The target is an SRPBCC family protein from Candidatus Woesearchaeota.

Target sequence: MAILAASFRVKNKGTFDLKGLYEYLHLWVVEEGYASLSDPEFPEVFHSQHEFGKGLKEHIIWWRLERVPEKNNYYKYEIDLDWRTVAIKDVEIVYQGKKLKLANGELEISVYARIVPDYKGTWSKHWLLKHFNTLYWKVIMKSNFEKHKLELYREAYRLQETIKEYWKLMPGTEEPEHDVGFWPQEGIGE

Starting minibinder sequence: GFRRILDKIERLIDEAARQRPGAEDAYRLVEERIAEGYRAARSEDDKELFAERMRRAFERQLAA

The two are predicted to dock like this:
Amino acid sequence: MAILAASFRVKNKGTFDLKGLYEYLHLWVVEEGYASLSDPEFPEVFHSQHEFGKGLKEHIIWWRLERVPEKNNYYKYEIDLDWRTVAIKDVEIVYQGKKLKLANGELEISVYARIVPDYKGTWSKHWLLKHFNTLYWKVIMKSNFEKHKLELYREAYRLQETIKEYWKLMPGTEEPEHDVGFWPQEGIGE
Amino acid sequence: GFRRILDKIERLIDEAARQRPGAEDAYRLVEERIAEGYRAARSEDDKELFAERMRRAFERQLAA
Repeated sequence: MAILAASFRVKNKGTFDLKGLYEYLHLWVVEEGYASLSDPEFPEVFHSQHEFGKGLKEHIIWWRLERVPEKNNYYKYEIDLDWRTVAIKDVEIVYQGKKLKLANGELEISVYARIVPDYKGTWSKHWLLKHFNTLYWKVIMKSNFEKHKLELYREAYRLQETIKEYWKLMPGTEEPEHDVGFWPQEGIGE
Repeated sequence: GFRRILDKIERLIDEAARQRPGAEDAYRLVEERIAEGYRAARSEDDKELFAERMRRAFERQLAA
């Protein structure tokens, strides 16, 4: 069972460095511990590029990130990034004396951050403990659960800030639109 | 006091673990007493003690 800690959507319309953003977020994934440089499998589970006539492109990219917090055998953090682009066209511009290969079109990144109690299934598979698993994380360890959920929320918010800061550095980009997703009603950030 | 409540809950967990599988009445009693202990934890120190004592009590059953 996965519990939503945060969700948001960031949109960009105009001219921007799509490849650069992709590479930048790849580094974020490594820095935050959702992958390593030595890992042969980056957590990209789907990547579709479709070309329509006249060089227009559409992308659908799914990243499925997982991380186990330190000194913890009970919770897992999951972050899903769903990339979608519409009507992407390759554009070359000259900026500060250099040619830049950019993209013009629309990009939307949807992010869903979830915390998963009992991620190994140790409690749910146990003949006795399976009867107490929900009571355990929901009641007994409520403060600990909320602390971990808040940690993940803050990490997701840092990802949002990272995306928005990257776009502020690109010429011709408007400030990204976003909607703040779900925030738990009890005890977080208070 | 509060520690006595926790001691009783821990013994009840251990007793439930000695019952036959499917002893739902025993499980239900454990849940009720844990809910009572949760409500009895008024201070932040008591809440931390409750969480730590209950965590250890259940993790003990993983080793068994």

Nothing was measured in a laboratory: every structure and every outcome below is a computed prediction.

The first mutant changed the binder's glutamate 31 to lysine in helix 2, where the glutamate had rested against target Phe132. Applied to the starting design, the change was predicted to favor binding. Lysine kept that contact, reached target Leu135 and hydrogen-bonded to the backbone of target His131. Its long carbon chain and hydrogen-donating tip probably both suited this spot. The mutant became the incumbent, the design on which further changes were made.

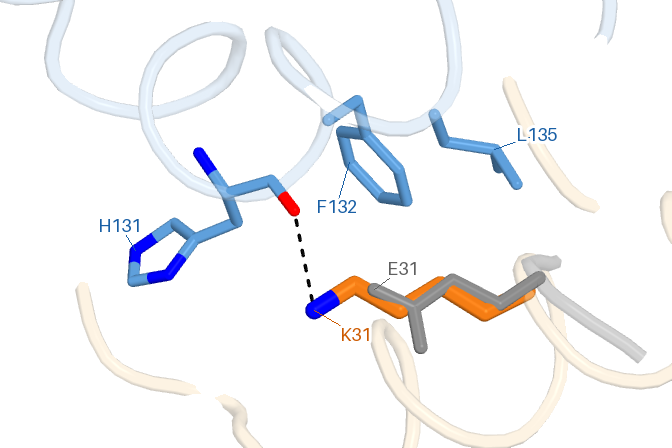
Glutamate 31 to lysine, with the old side chain in gray, the new one in orange, and target His131, Phe132 and Leu135 in blue. Dashes in these pictures mark polar contacts in a single prediction; some don't hold up in repeat predictions, and the text doesn't count them.

Next came phenylalanine 58 to valine in helix 3, replacing a ring that touched target Trp123, Leu129, Phe132 and Ile140. In predicted binding, this mutant fell far short of the incumbent. It could not be placed reliably on the target, suggesting that valine was too small to replace a central hydrophobic anchor.

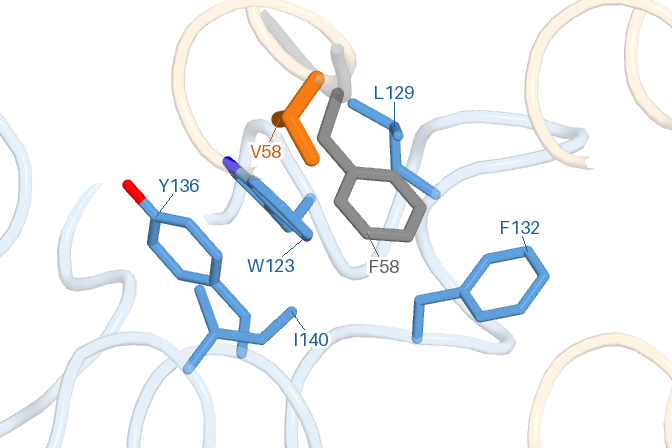
Phenylalanine 58 to valine, overlaid on the earlier pose, with target Trp123, Leu129, Phe132, Tyr136 and Ile140.

Methionine 54 to valine altered a helix 3 residue lying against target Ile140. Compared with the incumbent, the mutant ranked far lower for predicted binding. Valine still touched target Ile140, which gained binder Tyr38 and Ala51 as neighbors and lost binder Phe50. The short, branched side chain may have disturbed the local packing or its own helix.

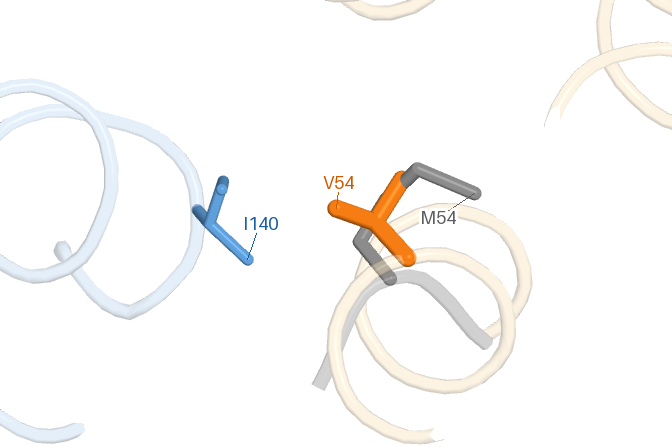
Methionine 54 to valine beside target Ile140.

One mutant combined alanine 23 to proline, lysine 31 to glutamate and leucine 62 to isoleucine. The loop alanine had no lasting target contact, the lysine engaged target His131, Phe132 and Leu135, and the helix 3 leucine touched target Leu129. Predicted affinity decreased relative to the incumbent. Pro23 stayed clear of the target, Ile62 added target Thr122, and binder Arg20 replaced Pro21 against target Trp127. Glu31 kept only target Phe132, a plausible cause of the decline, though it was not isolated here.

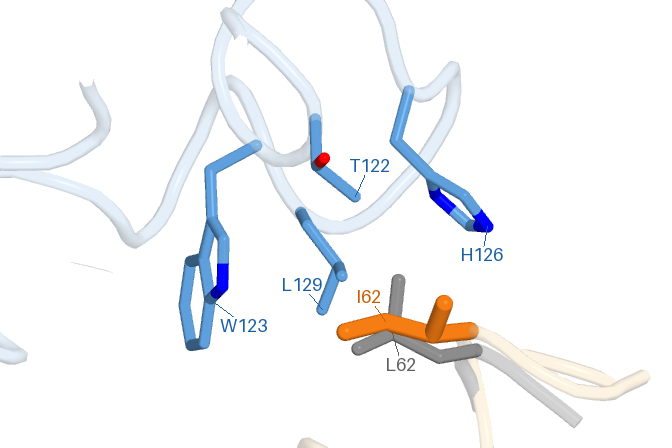
Leucine 62 to isoleucine with target Thr122, Trp123, His126 and Leu129.

Alanine 51 to methionine enlarged a helix 3 residue that only grazed target Ile140 and Met141. The complex was expected to be about as stable as before, so the incumbent stayed. Methionine settled against target Met141, but the extra contact apparently added little.

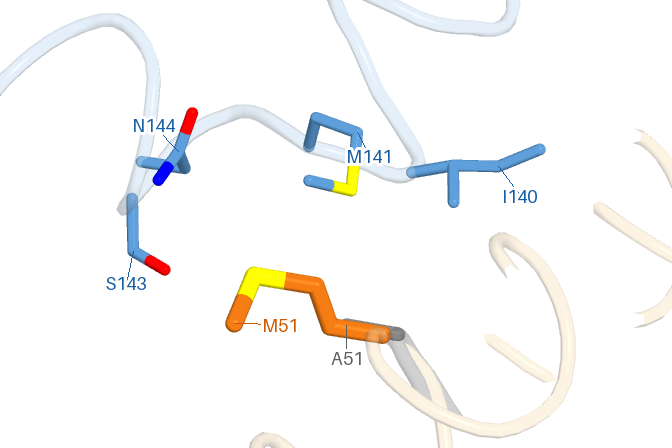
Alanine 51 to methionine with target Ile140, Met141, Ser143 and Asn144.

Arginine 3 to glutamate in helix 1 and arginine 20 to glycine in the loop came with tyrosine 27 to isoleucine and alanine 35 to leucine in helix 2. Only the tyrosine had made steady contacts, with target Leu128, His131 and Phe132. The model suggested higher affinity than before, and all four changes entered the incumbent. Ile27 kept the tyrosine's partners, Leu35 reached target Leu135 and Val139, Gly20 brushed target Trp127, and Glu3 remained uninvolved. Binder Lys31 also leaned on target His131. Wider hydrophobic coverage may have helped, but no single change could be credited.

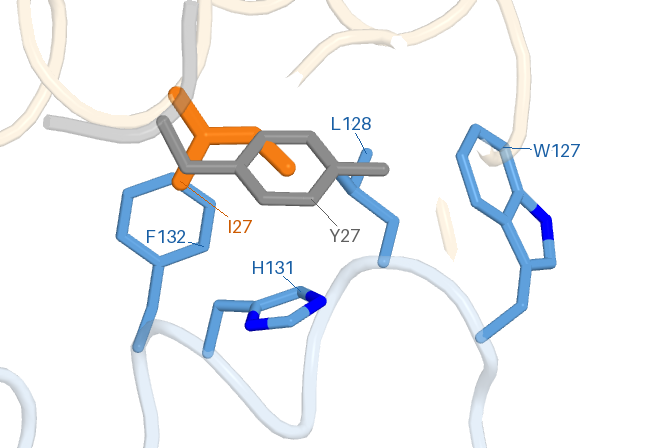
Tyrosine 27 to isoleucine with target Trp127, Leu128, His131 and Phe132.

The next mutant carried isoleucine 34 to threonine, methionine 54 to histidine and glutamine 61 to histidine. Ile34 in helix 2 touched target Leu135 and Ile140, and Met54 shared the latter. Gln61 in helix 3 touched target Leu128 and made a backbone hydrogen bond with target His126. Together, the changes were predicted to strongly disfavor binding. Of those contacts, only the one with Leu128 disappeared, so the larger cost may have come from surrounding target Ile140 with more polar groups.

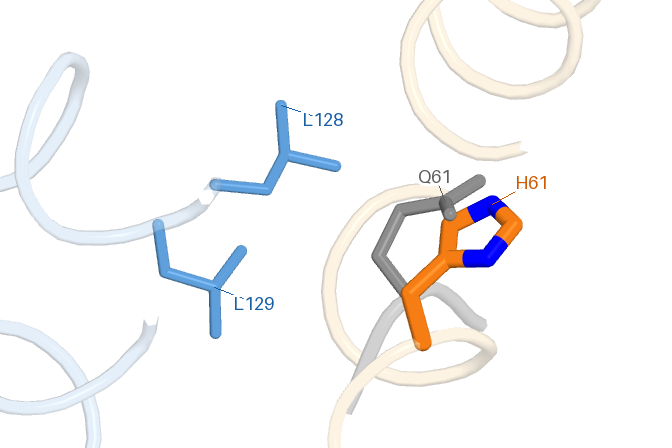
Glutamine 61 to histidine with target Leu128 and Leu129.

Tyrosine 38 to glutamine removed a helix 2 ring that rested on target Val139. Modelled binding paralleled that of the incumbent, which was retained. Glutamine preserved the contact, although the backbone bond between binder Gln61 and target His126 was lost. Neither the ring nor that bond seemed essential.

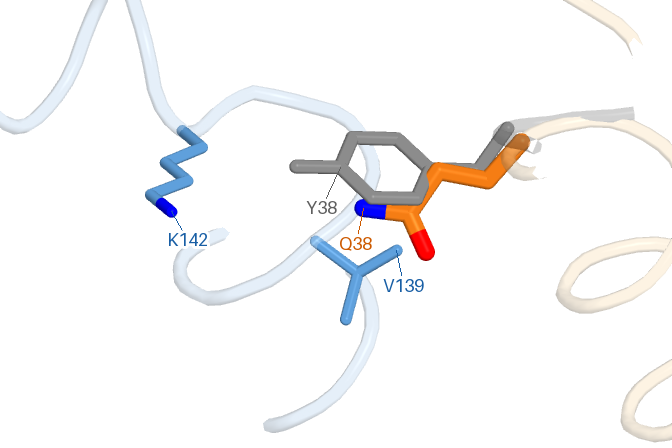
Tyrosine 38 to glutamine with target Val139 and Lys142.

Alanine 16 to isoleucine, isoleucine 27 to phenylalanine, tyrosine 38 to arginine and phenylalanine 58 to tyrosine were tried together. Ala16 in helix 1 skimmed target Trp127 and Leu128, Ile27 met target Leu128, His131 and Phe132, Tyr38 met target Val139, and Phe58 sat in its hydrophobic cluster. The mutant ranked far below the incumbent for predicted binding. Yet contacts grew: Ile16 lay against target Leu128 and Phe132, Phe27 added target Trp127, Tyr58 added target Tyr136, and Arg38 kept its partner. The contacts did not explain the loss, though crowding or a buried hydroxyl might.

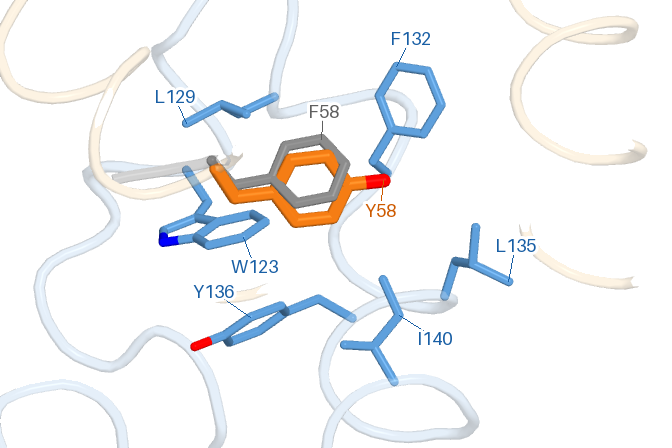
Phenylalanine 58 to tyrosine with target Trp123, Leu129, Phe132, Leu135, Tyr136 and Ile140.

Leucine 35 to glutamine put a polar group where leucine had touched target Leu135 and Val139. Computed affinity was roughly maintained, and the incumbent kept its leucine. Glutamine held only target Leu135, suggesting that this position's contact with Val139 was dispensable.

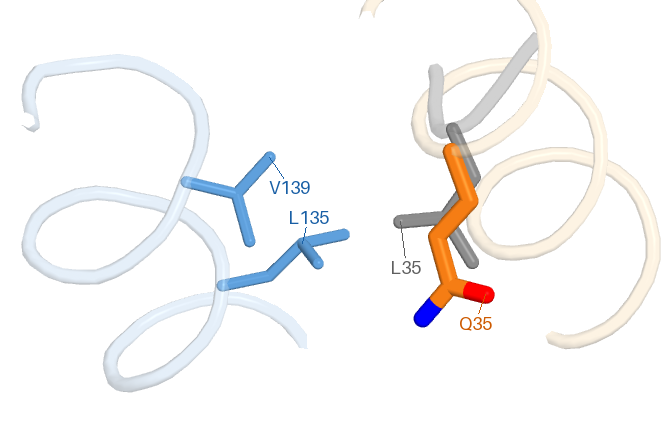
Leucine 35 to glutamine with target Leu135 and Val139.

Glycine 20 to arginine restored the original loop residue where glycine had lightly touched target Trp127. The complex was expected to be far less stable, and no dependable binding arrangement emerged. Earlier incumbents had tolerated arginine here, so the changes that arrived with glycine may have made the loop reliant on its small size or flexibility.

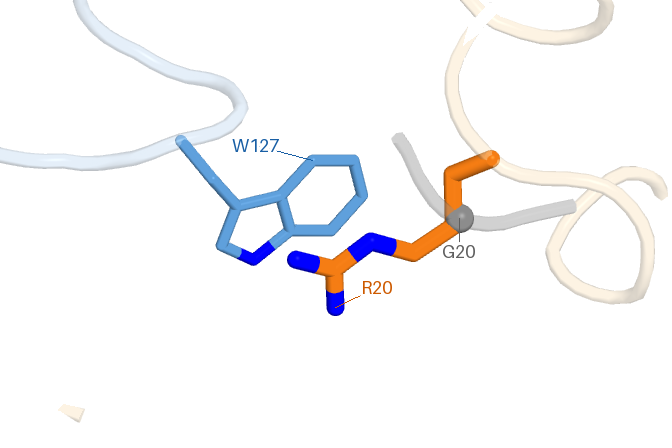
Glycine 20 to arginine, overlaid on the earlier pose, with target Trp127.

Glutamine 61 to leucine replaced the residue that engaged target His126 and Leu128. The model left affinity about where it was, and the change was not kept. Leucine touched target Leu129 instead, while binder Leu62 gained target Trp123, so new hydrophobic contacts perhaps offset the lost ones.

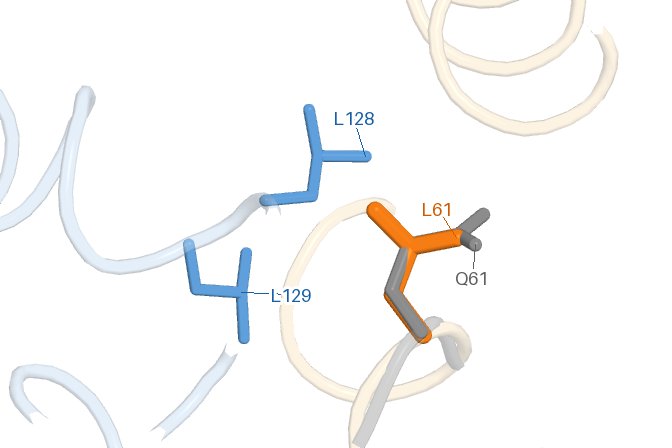
Glutamine 61 to leucine with target Leu128 and Leu129.

Another mutant joined glycine 20 to glutamine, proline 21 to tyrosine, methionine 54 to tyrosine and phenylalanine 58 to methionine. The loop pair had bordered target Trp127, Met54 had touched target Ile140, and Phe58 had bridged target Trp123, Leu129, Phe132 and Ile140. Applied to the incumbent, the set heavily disfavored predicted binding, and the binder's placement became uncertain. Disturbing both loop and anchor was probably too much, but their shares could not be separated.

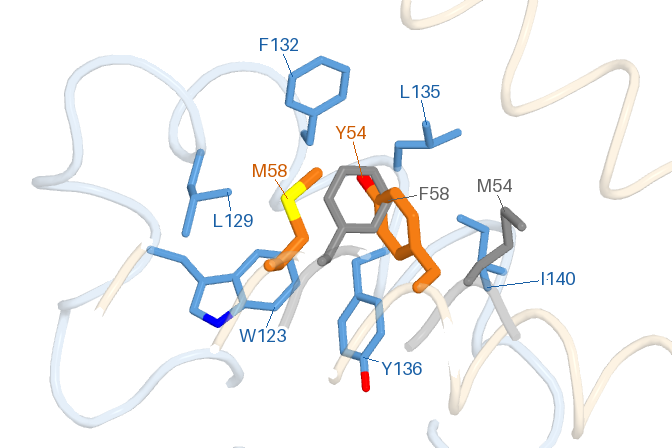
Phenylalanine 58 to methionine and methionine 54 to tyrosine with target Trp123, Leu129, Phe132, Leu135, Tyr136 and Ile140.

Isoleucine 34 to asparagine altered the side chain spanning target Leu135 and Ile140. In modelled binding, the mutant greatly underperformed the incumbent, with no trustworthy fit to the target. The site probably needed a nonpolar residue, in keeping with the earlier mutant that carried threonine here.

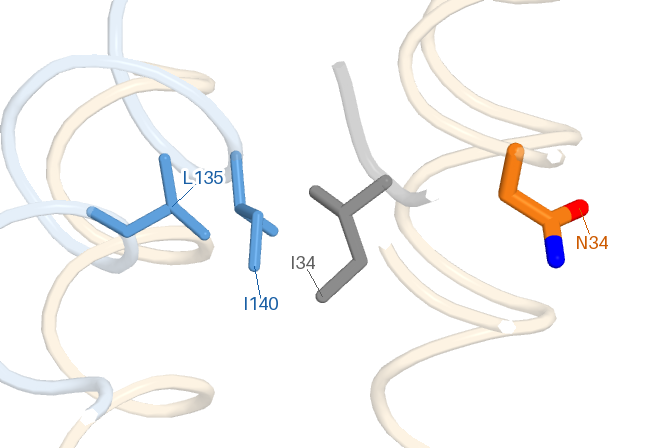
Isoleucine 34 to asparagine, overlaid on the earlier pose, with target Leu135 and Ile140.

Glycine 20 to tyrosine, isoleucine 27 to leucine and lysine 31 to valine followed. Between them, the old residues had reached target Trp127, Leu128, His131, Phe132 and Leu135. Against the incumbent, the mutant ranked far lower for computed binding. The binder shifted: Tyr20 hydrogen-bonded to target His131, Leu27 kept only target Phe132, and Val31 scarcely reached target Leu135. Binder Pro21 and Arg55 lost target Trp127 and Met141, respectively. The new bond apparently could not make up for these losses.

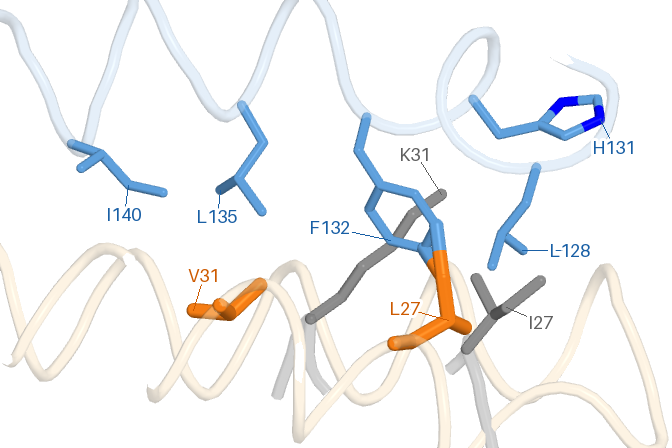
Isoleucine 27 to leucine and lysine 31 to valine with target Leu128, His131, Phe132, Leu135 and Ile140.

Phenylalanine 50 to tyrosine added a hydroxyl to a helix 3 ring touching target Ile140. Predicted affinity held about level, leaving the incumbent in place. Tyrosine kept the contact, while binder Ile34 traded target Leu135 for Phe132. There was presumably room for the hydroxyl.

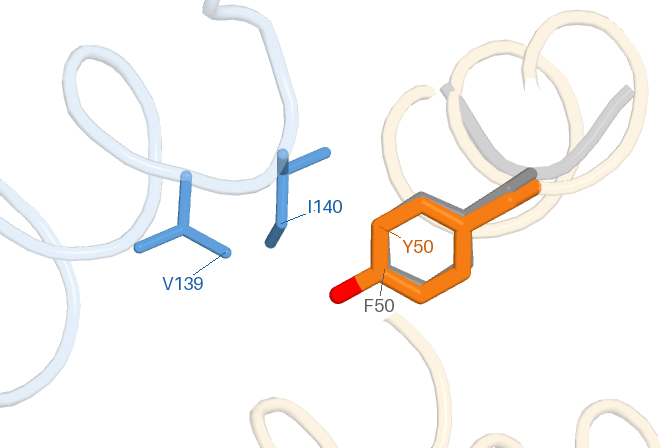
Phenylalanine 50 to tyrosine with target Val139 and Ile140.

Alanine 17 to tryptophan was combined with lysine 31 to glutamate and tyrosine 38 to tryptophan. Ala17 in helix 1 had grazed target Trp127 and Leu128, Lys31 had held target His131, Phe132 and Leu135, and Tyr38 had touched target Val139. The resulting complex was expected to be less stable. Trp17 covered target His126, Trp127 and Leu128, and Trp38 kept its partner, but Glu31 retained only target Phe132 and Gln61 lost its backbone bond. Losing the lysine was a likely contributor, given the first mutant.

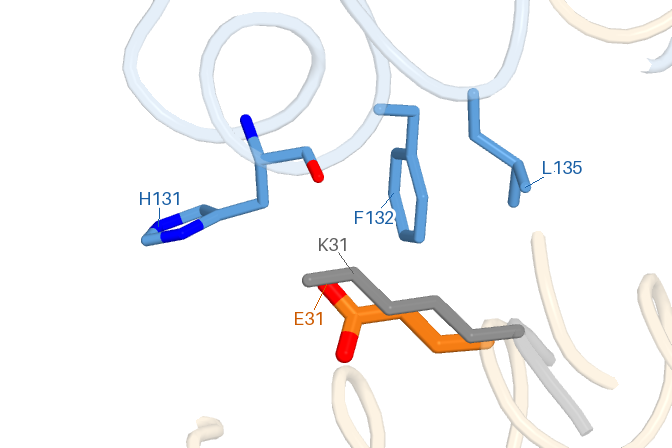
Lysine 31 to glutamate with target His131, Phe132 and Leu135.

Isoleucine 5 to methionine in helix 1 accompanied glutamate 52 to arginine and glutamate 59 to leucine in helix 3. None of the old residues had a persistent target contact. The model put affinity higher than before, and all three changes were kept. Only Leu59 reached the target, faintly, at Trp123, so contacts did not account for the gain. Altered charge or helix stability may have played a part.

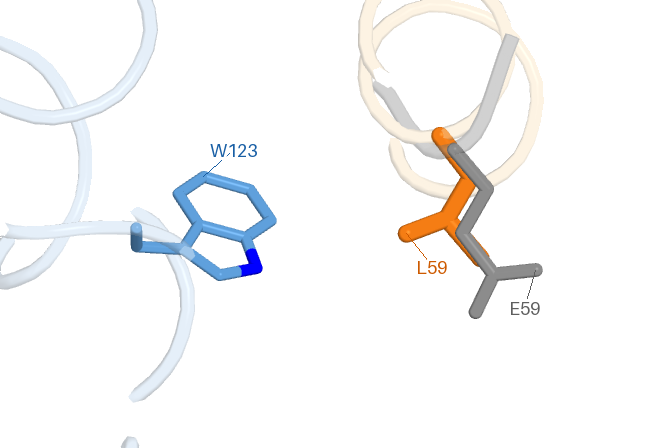
Glutamate 59 to leucine beside target Trp123.

That mutant was the best design overall, ranking far above the start for predicted binding, with a confidently modelled interface. It carried Glu3, Met5, Gly20, Ile27, Lys31, Leu35, Arg52 and Leu59.

Final sequence: GFERMLDKIERLIDEAARQGPGAEDAIRLVKERILEGYRAARSEDDKELFARRMRRAFLRQLAA

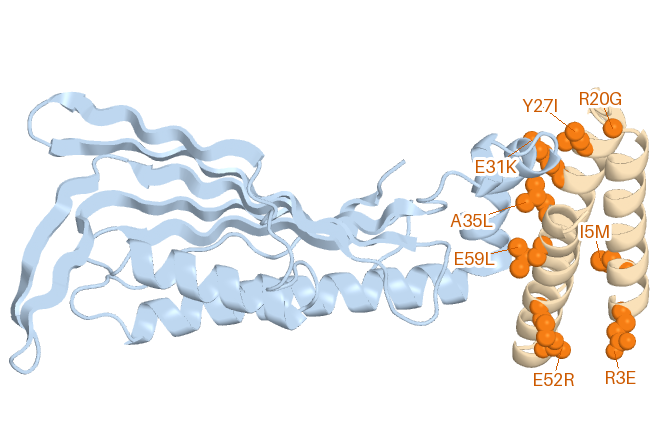
The final complex, with the target in pale blue, the binder in pale orange, and side chains that differ from the start as orange spheres.

The predictions favored a binder whose helices 2 and 3 covered the target's hydrophobic surface from Trp123 to Met141. At the center, they preferred a phenylalanine ring at binder position 58, nonpolar isoleucine at 34 and flexible methionine at 54, all converging on target Ile140. Lysine at 31 supplied both packing and a hydrogen bond to the backbone of target His131. Binder Pro21, Ile27, Val30, Arg55 and Leu62 extended the footprint, while positions 35, 38, 50, 51 and 61 each tolerated a substitution.

The predictions argued against valine at binder position 54 or 58, polar residues at 34, glutamate at 31, and replacing Gly20 once its companion changes were in place. Adding bulky residues for extra contacts brought no dependable reward, and preserving the central fit appeared to matter more.